Scientist: The binder covers a patch of strands and neighbouring loops on a Cupin 2 conserved barrel domain-containing protein from Bacillota.

The target sequence is: MTKVAEDLGVVLQGSNYTVVKKAGKKGDTVEKHNHPDVNVLFTVVKGHMEVTIAEKEVFHVVPGQILSFDGSSTISTKFIEDSEFFVTLILKKL

The starting design, a 94-residue minibinder, is: SRERDRQVLRVLQEMKRFNQRAMAKGDAAAMMAEVRRRMRENGPLFEPAVKKMFESVLDALGKARTRRQLLMAKVPTQANLDFWIDEYRARLRQ

Folding the sequences together gives this model.
């Protein structure tokens, strides 16, 4: 199915992927969590996100960049600026 | 209100834990029953967007017949709960 998605939340679902659009304000945080059944693409479209992987590796992601990681690792985030980003969850092979 | 938001957050967190246990056993029917129960018992607390999300979760779980289909439903179910948990946490921090 072909569509353009711009709302927040789970905006697209296909046979092997789920896409979430998130937005937040400078200073917001998202506590650690994981998604063990997927590989994750973290794509920033506005702002600046600080992303912590496995509670130790820290990455900064800005527009034009994408962070890729194994969903079994924990992720937590901090909004360095007001930001908008997509999280693409790609189902691992069975 | 803040108290309503705390109640919604608590319910969503409980549903996420329930989902993790149910999906570890491949028990989509148990999770569907839990979503329906929460809609009956806590329905007045949920804003329309959350109710719409629960309806989409029920649809995806209800279509799952195979192990692959269960994984295809599990990922967006957790993603939906995580999204709304994060939203309510952000509201309560302000």
């Amino acid at each position: 199915m072909t569509k353009v998605a711009e709302d927040l939340g789970v905006v697209l679902q296909g046979s092997n992927y789920t896409v979430v659009k998130k937005a937040g304000k400078k200073g917001d945080t998202v506590e650690k969590h994981n998604h063990p059944d997927v590989n994750v693409l973290f794509t920033v479209v506005k702002g600046h996100m600080e992303v912590t992987i496995a509670e130790k590796e820290v990455f900064h992601v800005v527009p034009g960049q994408i962070l890729s990681f194994d969903g079994s690792s924990t992720i937590s985030t901090k909004f360095i600026e007001d930001s908008e980003f997509f999280v693409t969850l790609i189902l691992k092979k069975l | 209100s803040r108290e309503r938001d705390r109640q919604v957050l608590r319910v969503l967190q409980e549903m996420k834990r329930f989902n993790q246990r149910a999906m570890a056993k491949g028990d989509a029917a148990a999770m569907m029953a839990e979503v329906r129960r929460r809609m009956r018992e806590n329905g007045p607390l949920f804003e329309p967007a959350v109710k719409k999300m629960f309806e989409s979760v029920l649809d995806a779980l209800g279509k799952a017949r195979t192990r692959r289909q269960l994984l295809m439903a599990k990922v967006p179910t957790q993603a939906n709960l995580d999204f709304w948990i994060d939203e309510y946490r952000a509201r309560l921090r302000q």

Colleague: It meets that surface mainly through its fourth helix. Every structure and effect on binding we discuss is computed, not measured. Each variant is compared with the parent sequence, the best design up to that point.

Scientist: The binder's Gln78 hydrogen-bonds to the target's Asn34 backbone and to His35, which it also rests against. What does Q78N do?

Colleague: Predicted affinity is lower. Asn78 only grazes those residues, probably because its amide sits on too short a side chain.

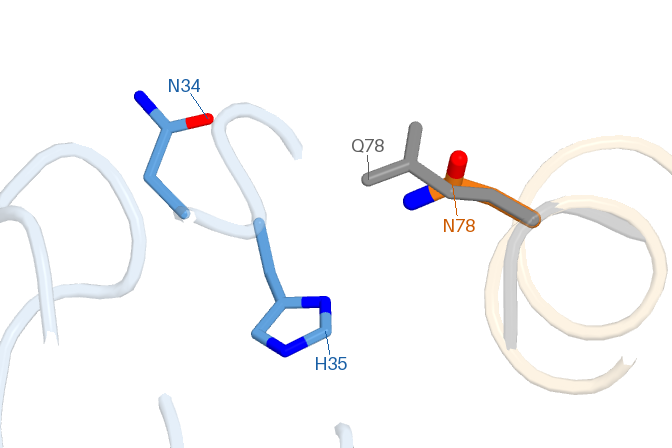
Q78N is shown with the old side chain in gray, the new one in orange, and target Asn34 and His35 in blue. Here and below, any dashes link polar atoms that lie close in one sampled model; the text goes by what most predictions agree on, which may be fewer bonds.

Scientist: And D82S? The binder's Asp82 only brushes the target's His33 and His35.

Colleague: It lowers predicted affinity. Ser82 has no lasting target contact, and the binder's Gln78 loses its hydrogen bonds and packing, so the aspartate may help position that neighbour.

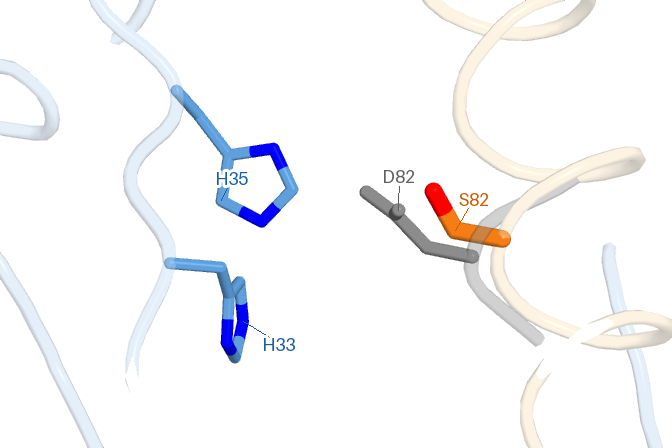
D82S is shown with target His33 and His35.

Scientist: The binder's Phe83 lies against Leu8 and Gly9 in a target loop. What happens with F83L?

Colleague: Predicted affinity is much lower. Leu83 meets the target's Gly9, Val20 and Lys22 but leaves Leu8, and the binder's Asn80 comes off target Val10. Although the binder's Met72 gains packing, leucine apparently cannot replace the broad, flat ring.

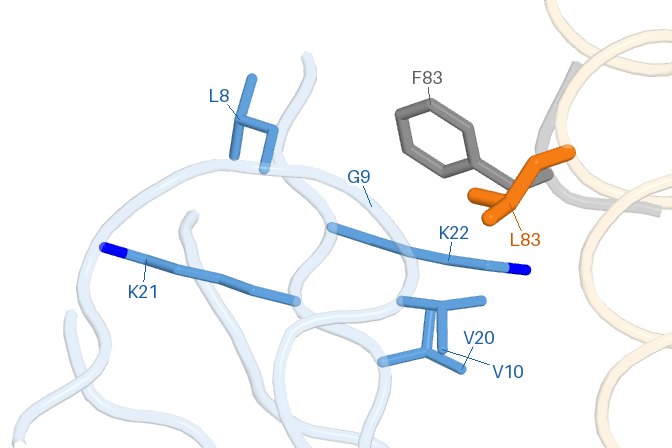
F83L appears with target Leu8, Gly9, Val10, Val20 and Lys22.

Scientist: What about L71E, where the binder's leucine skims the target's Asp37, Leu91 and Leu94?

Colleague: That variant has lower predicted affinity. Glu71 rests on Leu94 but brings a negative charge near Asp37, which likely repels it.

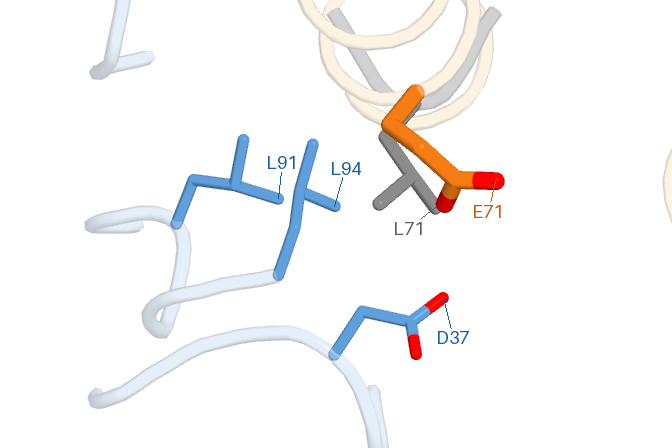
L71E is drawn with target Asp37, Leu91 and Leu94.

Scientist: The binder's Asp86 forms a salt bridge with target Lys22 and touches Val30. How does D86E fare?

Colleague: Predicted affinity comes out lower. Glu86 keeps both interactions, so the contacts don't explain the drop. Perhaps the longer chain fits less comfortably.

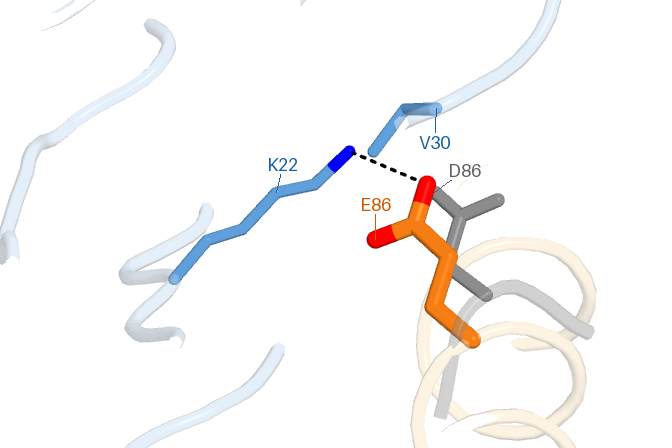
D86E is shown with target Lys22 and Val30.

Scientist: In the binder's first helix, Lys16 just reaches target His33. What does K16Y do?

Colleague: Predicted affinity is about the same. Tyr16 makes equally faint contact, suggesting a peripheral position, and the parent sequence keeps lysine.

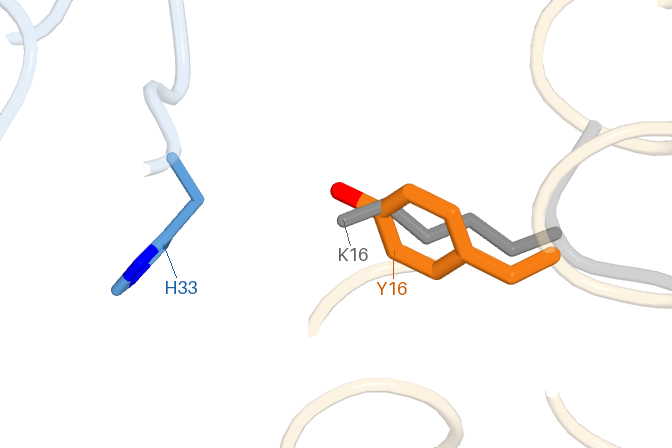
K16Y appears with target His33.

Scientist: What of D86V, replacing the binder aspartate that meets target Lys22 and Val30?

Colleague: Predicted affinity is far lower. Val86 makes no stable contact, and the binder's Gln78 loses its hold on target His35. Valine cannot form the salt bridge, which probably accounts for much of the cost.

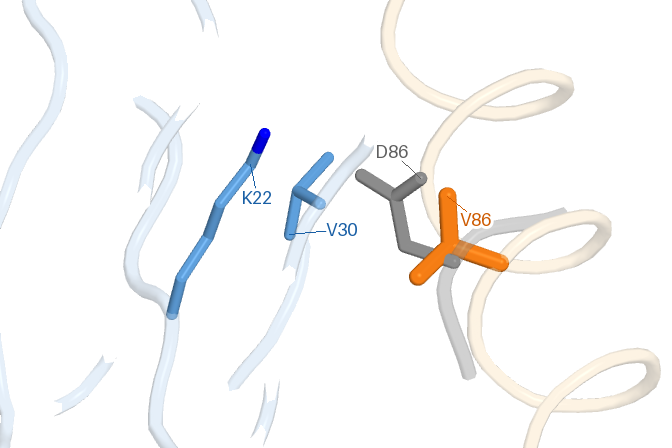
D86V is drawn with target Lys22 and Val30.

Scientist: The binder's Arg68 leans on Leu94 at the target's end. And R68Q?

Colleague: The change gives lower predicted affinity. Gln68 leaves Leu94 and only brushes target Ser15. Arginine's length or charge may be useful here.

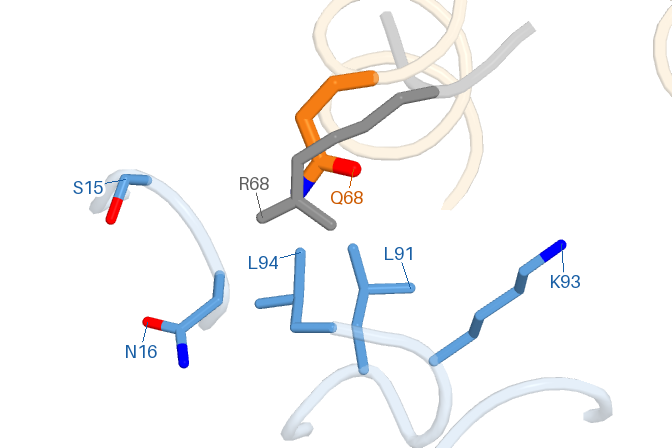
R68Q is shown with target Ser15, Leu91 and Leu94.

Scientist: The binder's Ala90 has only glancing contact with target Asp28. What comes of A90Y?

Colleague: Predicted affinity is lower. Tyr90 does settle against Asp28, but covering a carboxylate with a ring may cost more in lost hydration than it returns.

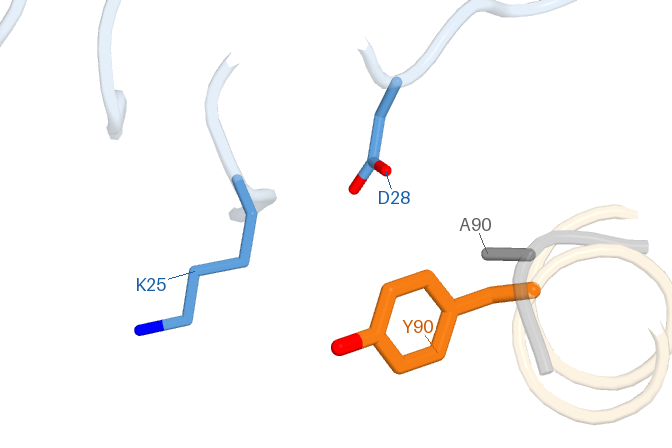
A90Y appears with target Lys25 and Asp28.

Scientist: How about F83S, at the binder ring that covers target Leu8 and Gly9?

Colleague: It leaves predicted affinity much lower. Ser83 hardly reaches the target's Gly9, Val10 and Val20, and the binder's Gln78 and Asn80 lose packing too. Serine seems too small and polar for this patch.

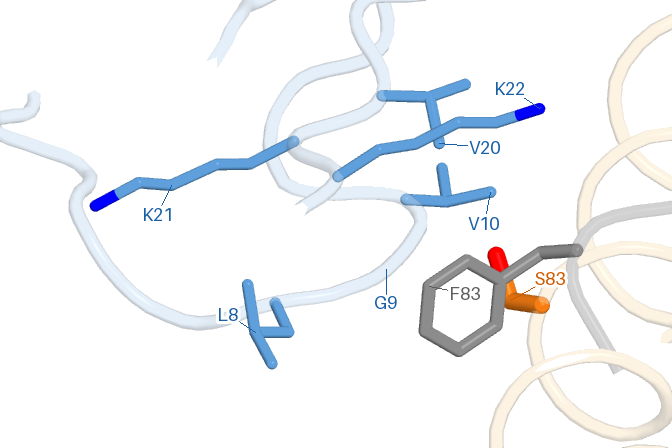
F83S is drawn with target Leu8, Gly9, Val10 and Val20.

Scientist: The binder's Arg93 grazes target Asp28 and Thr29. What does R93Y bring?

Colleague: Predicted affinity is essentially unchanged. Tyr93 has no persistent contact, while the binder's Gln94 now touches Asp28 and hydrogen-bonds to the Thr29 backbone, perhaps an even trade. Arginine stays.

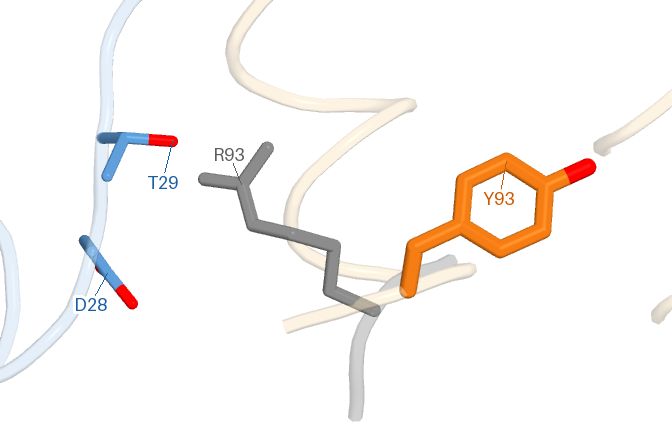
R93Y is shown with target Asp28 and Thr29.

Scientist: And R68N, at the binder arginine resting on target Leu94?

Colleague: Here predicted affinity is lower, although Asn68 still meets Leu94. Since both neutral amides fall short, arginine's charge or reach may matter more than that contact alone.

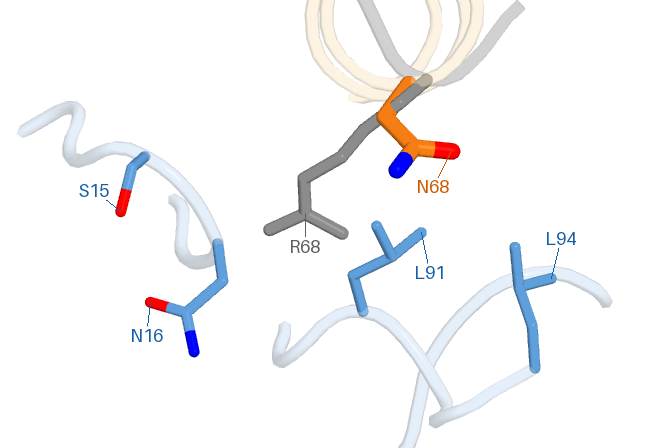
R68N appears with target Ser15, Asn16, Leu91 and Leu94.

Scientist: F83N puts an amide where the binder's ring meets target Leu8 and Gly9. What follows?

Colleague: Far lower predicted affinity. Asn83 only skims the target's Gly9, Val10, Val20 and Lys22, and the binder's Asp86 and Arg89 lose packing against target Val30 and Glu31. The ring plausibly seats this whole stretch of helix.

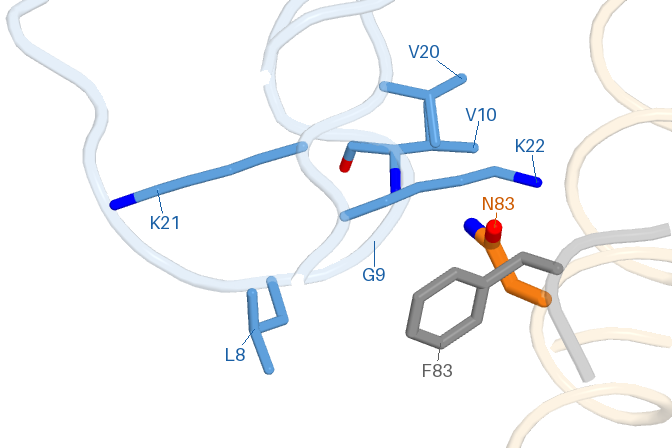
F83N is drawn with target Leu8, Gly9, Val10, Val20 and Lys22.

Scientist: The binder's Val75 sits on Val38 and Leu89 in the target's strands. How does V75I fare?

Colleague: Predicted affinity is higher, and this variant becomes the parent sequence. Ile75 keeps the same partners, and its extra carbon probably fills the hydrophobic space better. The binder's Arg68 now meets target Leu91, while the binder's Met72 touches target Asn16 and hydrogen-bonds through its backbone to target Gln13.

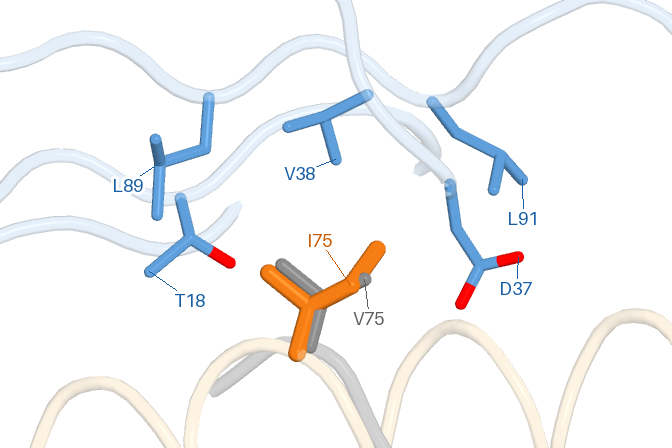
V75I is shown with target Thr18, Val38, Leu89 and Leu91.

Scientist: The binder's Lys74 forms a salt bridge with target Asp37. What about K74R?

Colleague: Predicted affinity is much lower, so lysine stays. Arg74 keeps the bridge, but the binder's Arg68, Met72 and Gln78 lose hydrogen bonds to the target's Ser15 backbone, Gln13 and His35, respectively. The bulkier charged group may fit poorly, though the cause is uncertain.

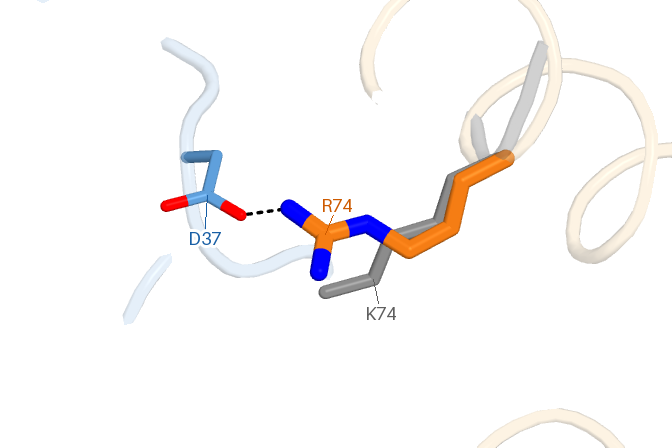
K74R appears with target Asp37.

Scientist: The binder's Pro76 rests against target Gln13. What does P76V do?

Colleague: It gives higher predicted affinity and joins V75I in the parent sequence. Val76 keeps Gln13 and adds target Thr18. That packing may help, as may removing a proline from within a helix. The same hydrogen bonds disappear as with K74R, so their loss alone is unlikely to explain that variant's result.

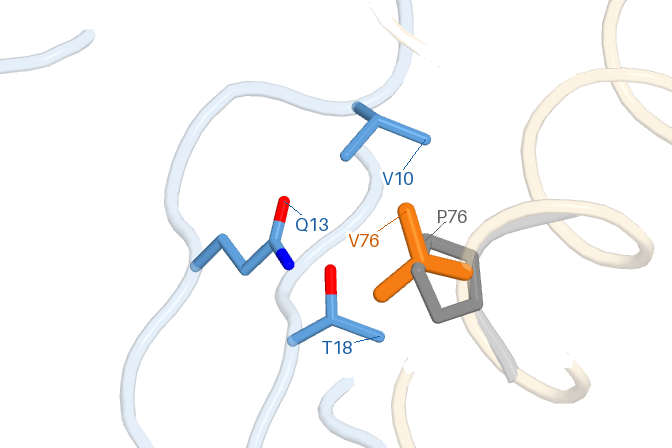
P76V is drawn with target Val10, Gln13 and Thr18.

Scientist: Which design is best overall?

Colleague: V75I/P76V, which has higher predicted affinity than the start and a confidently modelled interface.

Its sequence is: SRERDRQVLRVLQEMKRFNQRAMAKGDAAAMMAEVRRRMRENGPLFEPAVKKMFESVLDALGKARTRRQLLMAKIVTQANLDFWIDEYRARLRQ

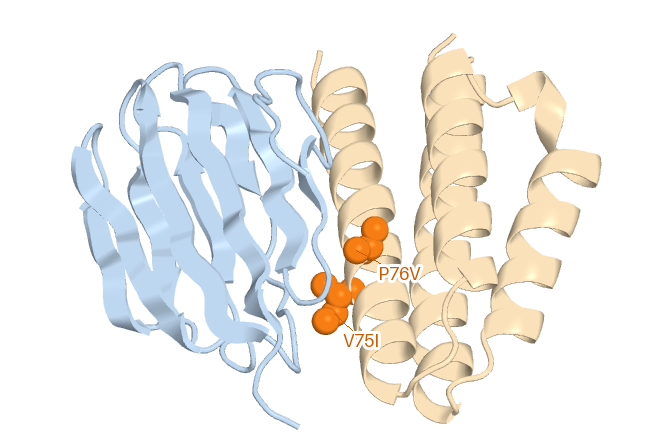
The final complex shows the target in pale blue and the binder in pale orange, with the V75I/P76V side chains as orange spheres.

Scientist: So what does this target want from a binder?

Colleague: The predictions favor a helix with closely fitted hydrophobic side chains: Ile75 on the target's Val38 and Leu89, Val76 on its Gln13 and Thr18, and aromatic Phe83 on its Leu8 and Gly9. The binder's Arg68, Leu71 and Met72 gather around target Leu91.

Around these they favor matched polar partners. The binder's Lys74, Asp86 and Arg89 pair with the target's Asp37, Lys22 and Glu31, respectively. Its Gln78 reaches the target's Asn34 backbone, perhaps with support from binder Asp82.

They disfavor smaller, nonaromatic residues at binder position 83, an acid near target Asp37, neutral amides at 68, a shorter amide at 78, valine at 86 and tyrosine at 90. Even K74R and D86E lower predicted affinity, so those salt bridges appear to need a particular shape as well as the matching charge.